# A nanobody against a winged helix regulator from Helicobacter pylori

A glutamate sat among the leucines of one target helix, placing a negative charge beside an oily patch. The site continued onto a second helix, an exposed strand and the loop that ends the chain. The target was a winged helix family transcriptional regulator from Helicobacter pylori, possibly just one domain of it, and the binder was a nanobody.

Target sequence: MNVKGKKEILAPKTAQLLEYFLEHKGQIISSQALENNLWEQAIDDSTLRTYIKVLRKLLGKDCIETHKGVGYRFNPL

Starting nanobody: QVQLQESGGGLVQPGGSLRLSCAASGLTSGFYIMSWYRQAPGKERELVATTYYKDGNTQYADSVKGRFTISRDNAKNTVSLQMNSLKPEDTAVYYCNLLTKDRSSTVFYWGQGTQVTVSS

The two are predicted to dock like this:
Amino acid sequence: MNVKGKKEILAPKTAQLLEYFLEHKGQIISSQALENNLWEQAIDDSTLRTYIKVLRKLLGKDCIETHKGVGYRFNPL
Amino acid sequence: QVQLQESGGGLVQPGGSLRLSCAASGLTSGFYIMSWYRQAPGKERELVATTYYKDGNTQYADSVKGRFTISRDNAKNTVSLQMNSLKPEDTAVYYCNLLTKDRSSTVFYWGQGTQVTVSS
Repeated sequence: MNVKGKKEILAPKTAQLLEYFLEHKGQIISSQALENNLWEQAIDDSTLRTYIKVLRKLLGKDCIETHKGVGYRFNPL
Repeated sequence: QVQLQESGGGLVQPGGSLRLSCAASGLTSGFYIMSWYRQAPGKERELVATTYYKDGNTQYADSVKGRFTISRDNAKNTVSLQMNSLKPEDTAVYYCNLLTKDRSSTVFYWGQGTQVTVSS
């Protein structure tokens, strides 16, 4: 696939998740805090994991750490 | 309108070096992330190196660690990729990628690509 010169707009929720991570770079953020801050209603962890997967595909797998039973950390190094 | 222009690709022998450059124009705010991706024929595009705007943190794919160095010049909105100890496996089209805020939207922009060929 040729990506030459393309512009891709992030879906609003994906962008909100990324922006929250950027504001809290280096901090371990609980799954519950991510869910409560970004969604108006309860969601399950599988929904959050789907957005995390999208960000890892876009940014590289290593920039978001999974901390099992706790949450995630956006840490570019 | 944001535009990305890569340069510096070419043909080089194994063990050689190349320096890629990507200049961004049309930015209305700072960028969050600039990255280099590459795509070899018949393969999926893969992330090579990433640098973050505010703190200059960097990440590299395992296959290039120790050989490639990403650097940036924020005053010129330019990112470079120094590629040393090149191998035939590094042959690919290299794309600059920018994640930034464009008005109220968060947007990825892709450059045109520059060919790197490592062959004897």

All structures and outcomes here were computed, and none was tested experimentally. Numbering runs sequentially along each chain rather than by an antibody scheme. Mutations were always in the binder, and each mutant was built on and compared with the current lead, initially the starting nanobody.

## CDR3 and the target's helix and strand

The first mutation, K101R, replaced a CDR3 lysine that formed a salt bridge with target Glu19. The resulting mutant was predicted to bind more loosely than the current lead. Arginine kept the charge, but no reliable pose emerged to explain the loss.

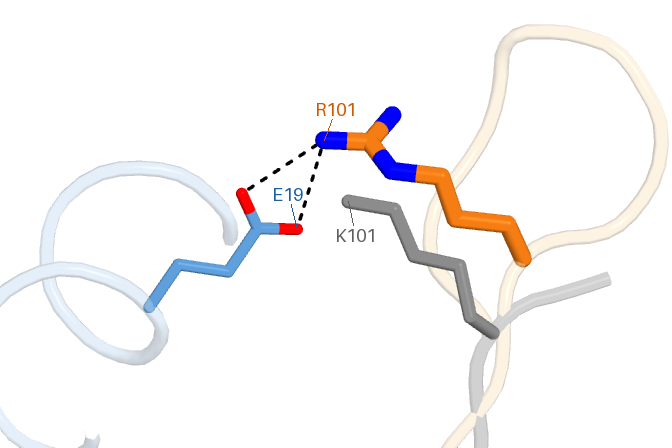
K101R near target Glu19, with the old side chain gray, the new one orange and target residues blue. Here and below, any dashes link polar atoms that lie close in one sampled model; the text goes by what most predictions agree on, which may be fewer bonds.

Next came N57S, F108M and Y109F. In CDR2, Asn57 had rested on target Pro76 and Leu77. In CDR3, Phe108 had paired its backbone with target Glu8 and touched Leu10, Leu58 and Leu59, while Tyr109 lay on target Lys7. This mutant likely won on binding and became the current lead. Ser57 kept Pro76, Met108 kept the backbone pairing and Leu58, and Phe109 stayed on Lys7. Binder Gln59 gained a hydrogen bond to the target's Leu77 backbone. Smaller or more flexible side chains may have eased the fit, though no mutation could be credited alone.

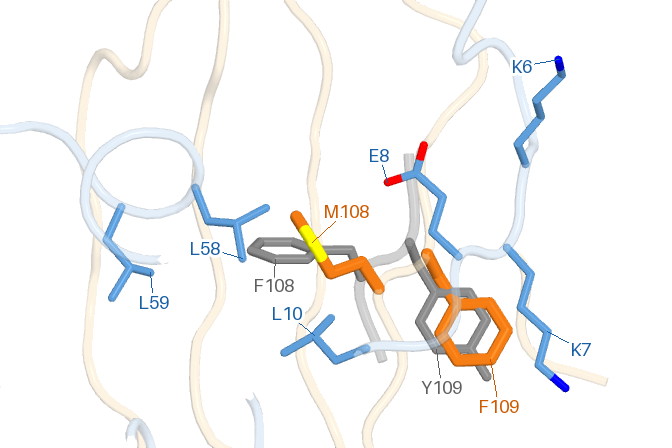
F108M and Y109F beside target Lys7, Glu8, Leu10, Leu58 and Leu59.

## CDR2, CDR1 and the hydrophobic patch

Y52M and T58L altered CDR2, where Tyr52 had covered target Leu22, Phe74 and Pro76, and Thr58 had bonded backbone to backbone with target Leu77. When the pair was modeled, the complex was destabilized. The binder shifted, Met52 lay against target Lys25, and Leu58 of the binder made no lasting contact. Methionine may have been a poor substitute for a flat ring.

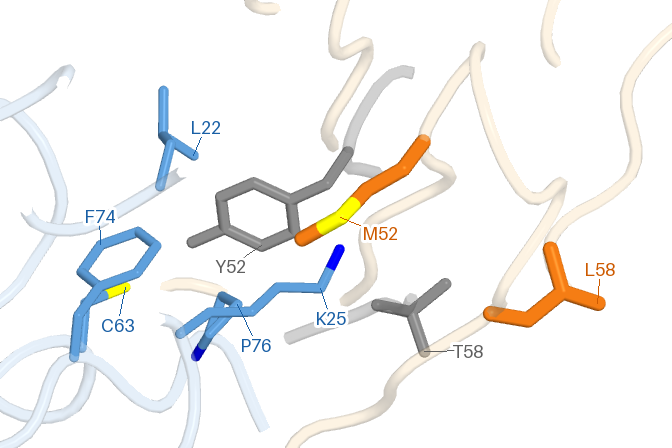
Y52M and T58L with target Leu22, Lys25, Phe74 and Pro76.

Y32H changed a CDR1 tyrosine that had hydrogen-bonded to target Glu19 and leaned on both it and Leu22. With histidine engineered in, the target was expected to find the binder a looser partner. His32 held no consistent contact, probably because it lacked the reach of tyrosine's hydroxyl-tipped ring.

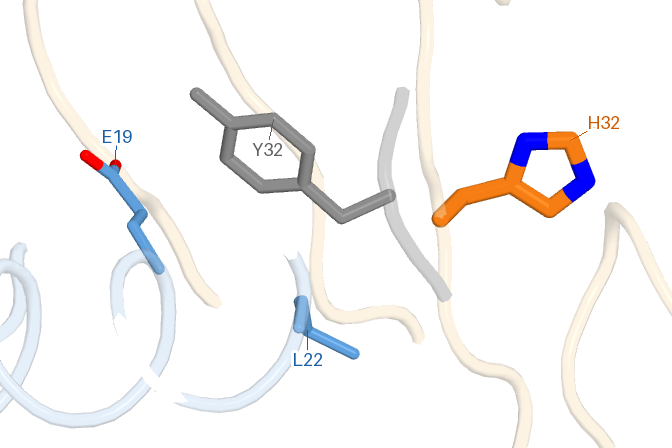
Y32H beside target Glu19 and Leu22.

T58S, L99I and T106P came together. Thr58 had bonded to target Leu77, and Leu99 in CDR3 had touched target Leu18. Thr106 had paired its backbone with target Leu10, touched Ala15 and hydrogen-bonded to Glu19. After these mutations, predicted affinity was far lower, and the pose was uncertain. Proline was a plausible culprit, having neither a backbone NH nor a hydroxyl, but it was not tested alone.

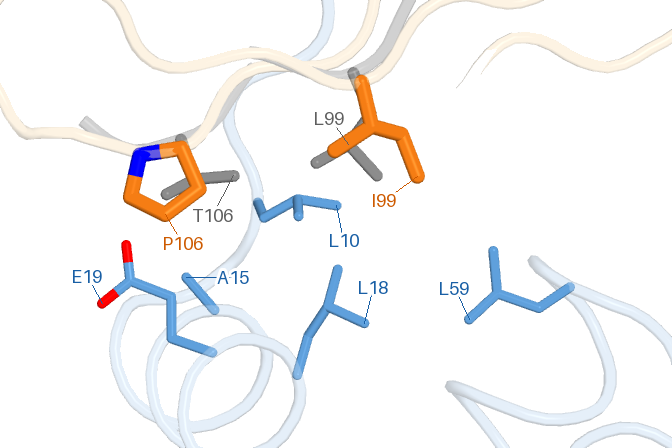
T106P and L99I near target Leu10, Ala15, Leu18 and Glu19.

Y52I, S57W and K101H replaced the ring on the target's hydrophobic patch, the serine on target Pro76 and the lysine paired with target Glu19. The result was a looser predicted binder than the current lead. Trp57 spread over target Cys63, Pro76 and Leu77, but Ile52 reached only Phe74, and His101 traded the salt bridge for a hydrogen bond. Those losses may have outweighed the added surface.

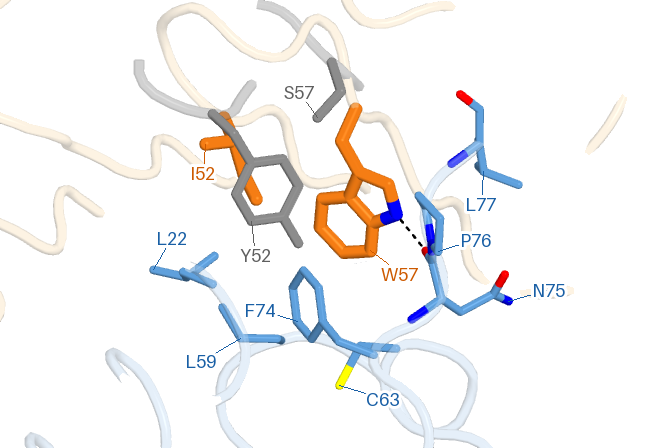
S57W and Y52I with target Cys63, Phe74, Pro76 and Leu77.

In the mutant carrying I33L, S105T and F109S, the original Ile33 had grazed target Leu18 and Leu59, Ser105 had brushed target Ile9, and Phe109 had lain on target Lys7. It likely tied on binding, and the current lead stayed. Leu33 reached Leu22 and Thr105 met Ile9, while Ser109 largely let go of Lys7. Gains and losses may have canceled.

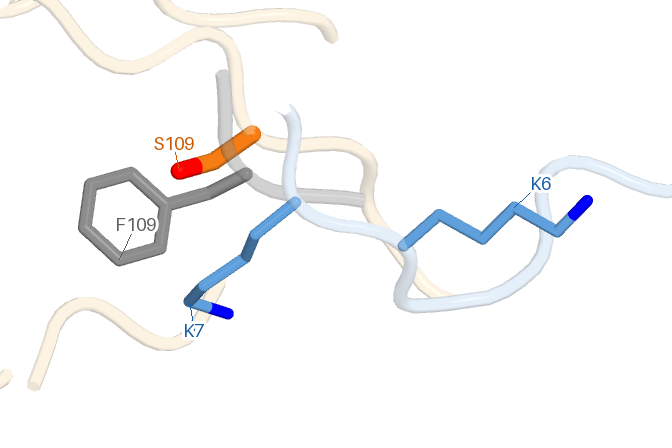
F109S beside target Lys6 and Lys7.

Y52L, T58S and L99K changed the residues that had met the target's hydrophobic patch, Leu77 backbone and Leu18, respectively. When they were modeled, the complex was destabilized. No dependable pose resulted, though losing a ring and putting charge against a leucine could both have hurt.

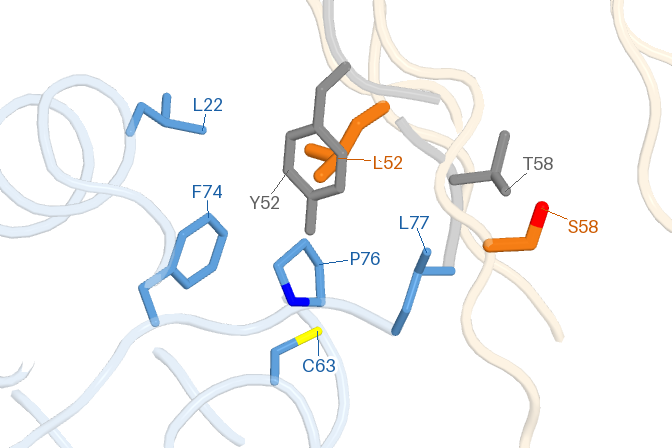
Y52L and T58S near target Leu22, Phe74, Pro76 and Leu77.

Y52L, T58L and L99E altered the same three contacts. The target was predicted to find this mutant a far looser partner, and the pose was again unresolved. Glutamate near target Leu18 might also have been repelled by Glu19, but position 58 differed too, which clouded the comparison with lysine.

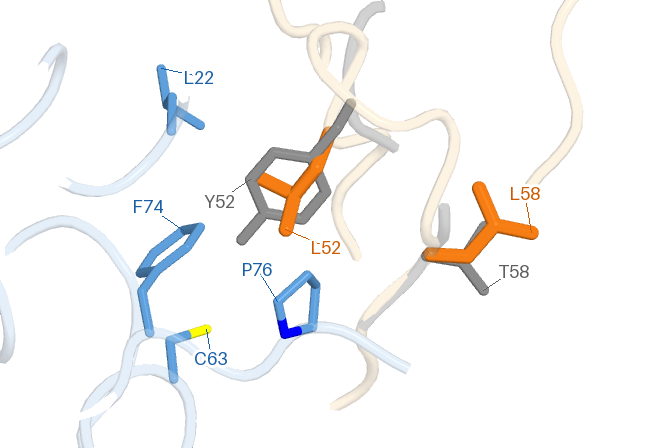
Y52L and T58L, overlaid on the earlier design's pose, with target Leu22, Phe74 and Pro76.

L99V alone shortened the side chain on target Leu18. Afterward, computed affinity was about the same, and the current lead was retained. Val99 only skimmed target Leu18 and Leu59, suggesting that tight packing here was dispensable, at least while the residue stayed nonpolar.

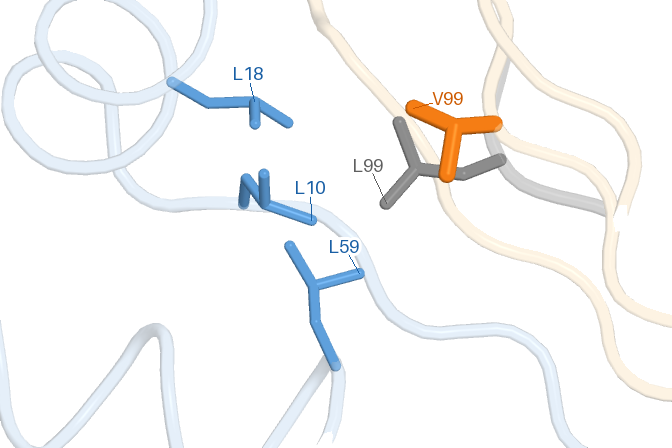
L99V among target Leu10, Leu18 and Leu59.

Y32F and D55T replaced the tyrosine on target Glu19 and Leu22 and a CDR2 aspartate salt-bridged to target Lys25. This mutant was modeled as a looser binder. Phe32 lost its hold, as histidine had, and Thr55 scarcely reached Lys25. Removing the hydroxyl, the charge or both could account for the result.

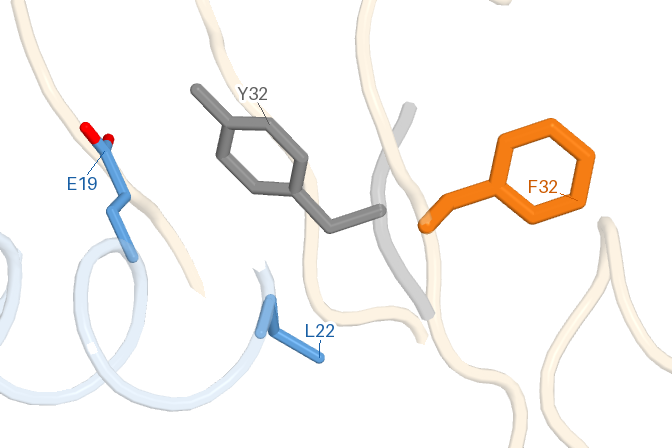
Y32F beside target Glu19 and Leu22.

Y52F and S105Q changed the tyrosine on target Leu22, Phe74 and Pro76 and the serine brushing target Ile9. The pair likely won on binding and became the current lead. Phe52 touched target Leu59, Phe74 and Pro76, Gln105 packed against Ile9, and binder Thr50 gained a hydrogen bond to the target's Leu59 backbone. Unlike methionine, isoleucine and leucine, phenylalanine preserved the ring, which may have suited the patch, though glutamine's longer reach could also have helped.

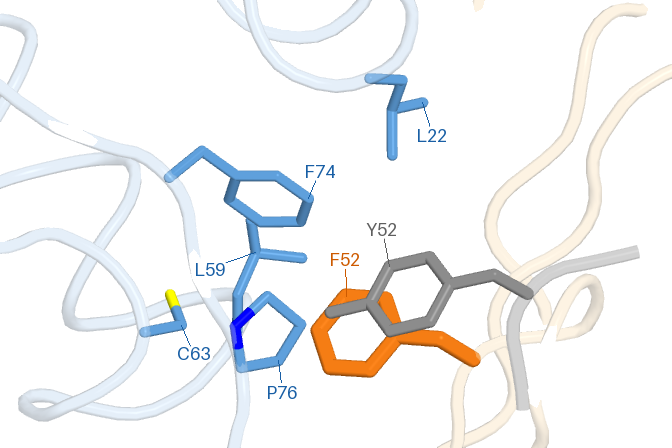
Y52F with target Leu22, Leu59, Phe74 and Pro76.

## Around target Glu19, Leu59 and Pro76

D55S, T106R and F109G replaced the aspartate paired with target Lys25, the threonine on target Leu10, Ala15 and Glu19, and the ring on target Lys7. In the model, the complex was greatly destabilized. Arg106 formed a salt bridge with Glu19, but Ser55 lost Lys25, Gly109 hardly touched Lys7, and the binder moved. One new ion pair apparently could not offset the disruption.

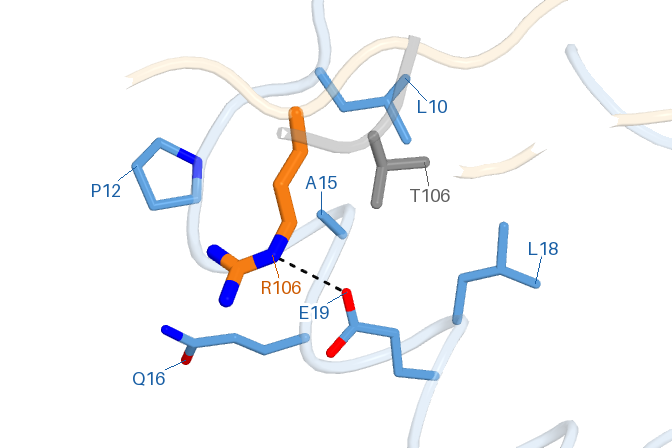
T106R near target Leu10, Ala15 and Glu19.

S57A removed the hydroxyl from a serine that by now touched target Pro76 and Leu77. The target was expected to find this mutant a tighter partner, and it became the current lead. Ala57 kept both contacts, so a small nonpolar group probably suited these nonpolar neighbors better.

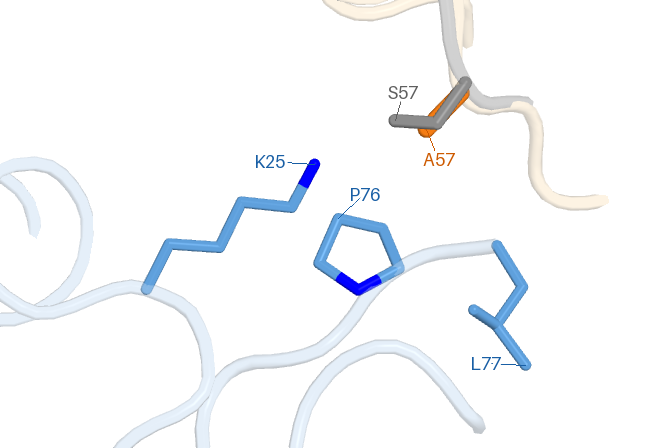
S57A beside target Lys25, Pro76 and Leu77.

T50R and D55E lengthened two CDR2 residues. Thr50 had touched target Leu59 and bonded to its backbone, and Asp55 had paired with target Lys25. After the change, predicted affinity was far lower. Arg50 kept both interactions, but Glu55 touched Lys25 without a salt bridge, and binder Phe31 and Ile33 lost target contacts. Arginine's bulk may have displaced CDR1.

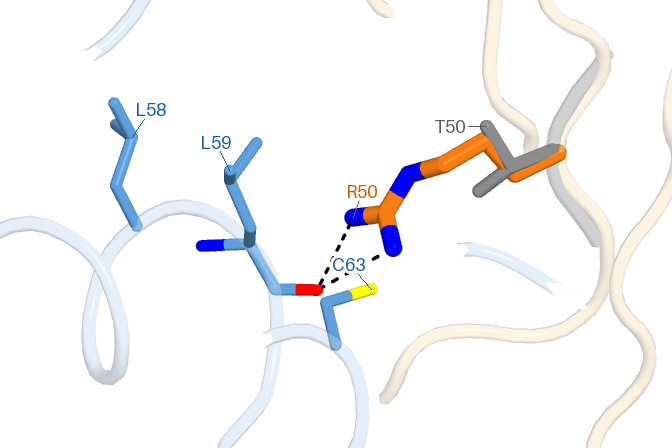
T50R, with the old binder overlaid on the new pose, near target Leu58, Leu59 and Cys63.

I33V, F52L and Q59P came next. Ile33 and Phe52 had both touched target Leu59, with Phe52 also on Phe74 and Pro76, while CDR2's Gln59 had hydrogen-bonded to the backbone of target Asp62 and Cys63. The mutant was predicted to be a far looser binder. Val33 and Pro59 lost steady contact, and Leu52 lost Phe74. Proline could not supply glutamine's hydrogen bonds, though all three mutations may have contributed.

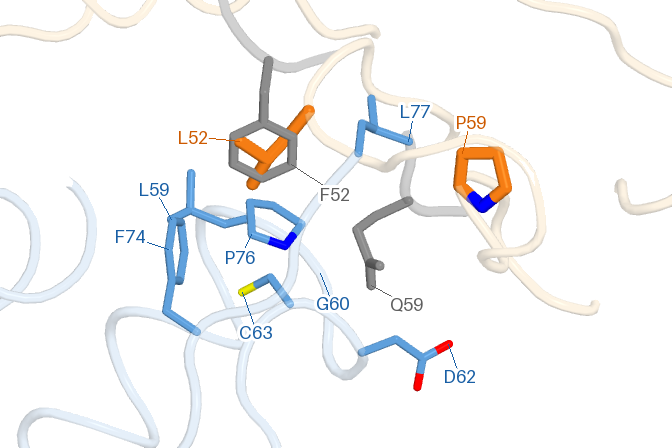
Q59P and F52L with target Leu59, Asp62, Cys63, Phe74 and Pro76.

S35W enlarged a CDR1 serine that had just grazed target Leu58. It likely lost on binding by a wide margin. Trp35 reached target Leu59, but the pose shifted and binder Phe31 and Ile33 lost contacts, suggesting there was too little room for it.

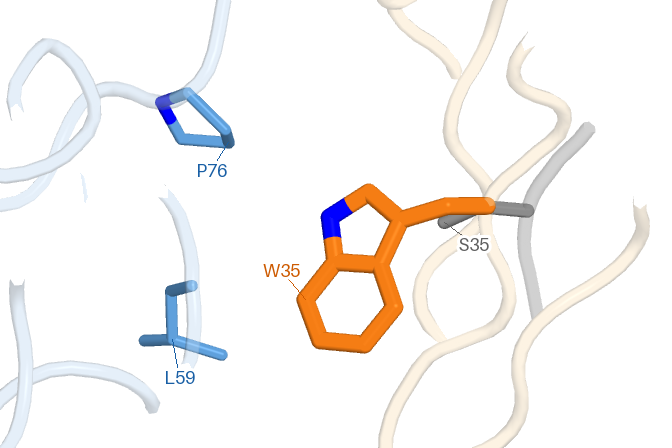
S35W, with the old binder overlaid on the new pose, near target Leu59 and Pro76.

K101R was then made in the current lead, whose lysine still paired with target Glu19. The modeled complex was essentially unaffected, and lysine was retained. Arg101 kept the salt bridge. The contrast with the first mutant suggested that the same mutation could behave differently in different backgrounds.

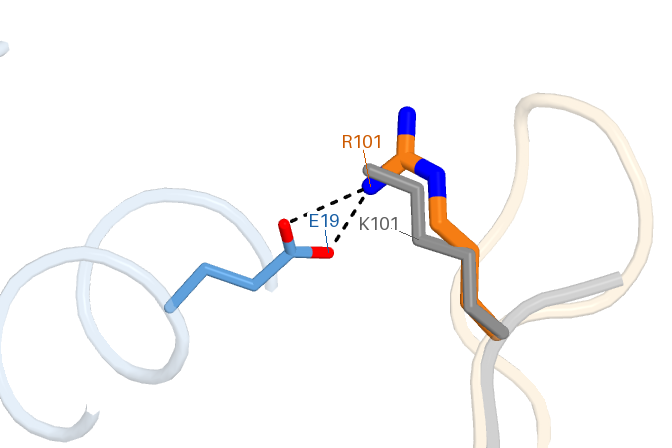
K101R beside target Glu19.

A57V and Q105N changed the alanine on target Pro76 and Leu77 and the glutamine on target Ile9. The target was predicted to find this mutant a far looser partner. Both new residues kept those contacts, although binder Thr50 lost its hydrogen bond to target Leu59. Valine's branching may have nudged CDR2, but the contacts did not clearly explain so large a loss.

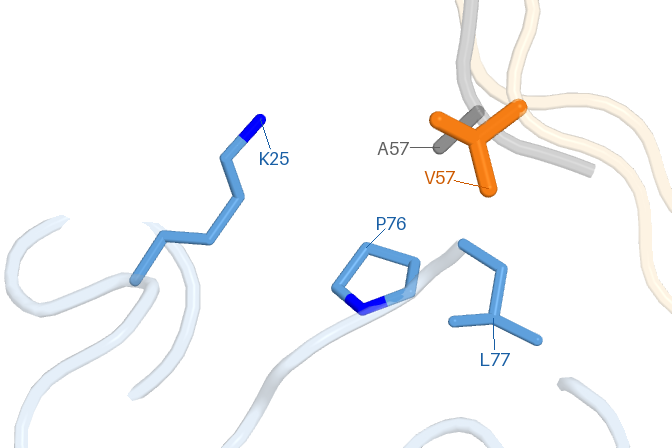
A57V beside target Lys25, Pro76 and Leu77.

## The whole interface

The best design overall was the lead produced by S57A, differing from the start by Y52F, N57A, S105Q, F108M and Y109F. Its predicted binding was far better than the starting nanobody's, with moderate confidence in the interface.

Final nanobody: QVQLQESGGGLVQPGGSLRLSCAASGLTSGFYIMSWYRQAPGKERELVATTFYKDGATQYADSVKGRFTISRDNAKNTVSLQMNSLKPEDTAVYYCNLLTKDRSQTVMFWGQGTQVTVSS

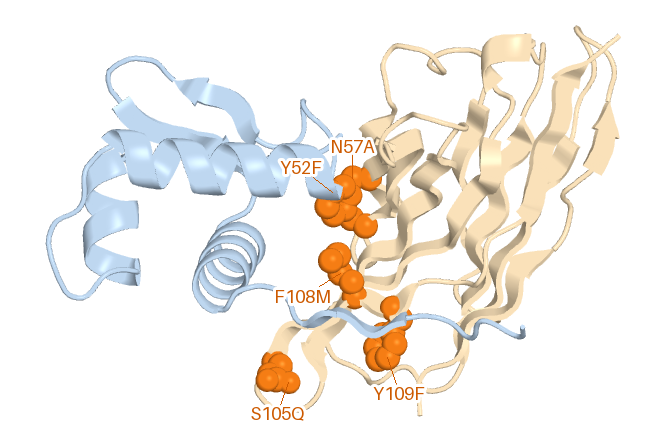
The final complex, with the target pale blue, the binder pale orange and side chains that differ from the start as orange spheres.

The predictions favored a binder that paired backbones with the target's strand, using Thr106, Met108 and Trp110 against target Leu10, Glu8 and Lys6. They favored an aromatic ring at binder position 52 over target Leu59, Phe74 and Pro76, and a small nonpolar residue at 57 against target Pro76 and Leu77. Binder Phe31, Ile33 and Leu99 covered the helical leucines, and Tyr32 was best left alone.

Around that core, the favored design kept a positive charge at 101 for target Glu19, Asp55 for target Lys25, and Thr50 and Gln59 for hydrogen bonds to the target backbone. The predictions argued against bulk at binder position 35. Less certainly, because these came with other mutations, they also disfavored arginine at 50, charge at 99, loss of the ring at 52 and proline at 59 or 106.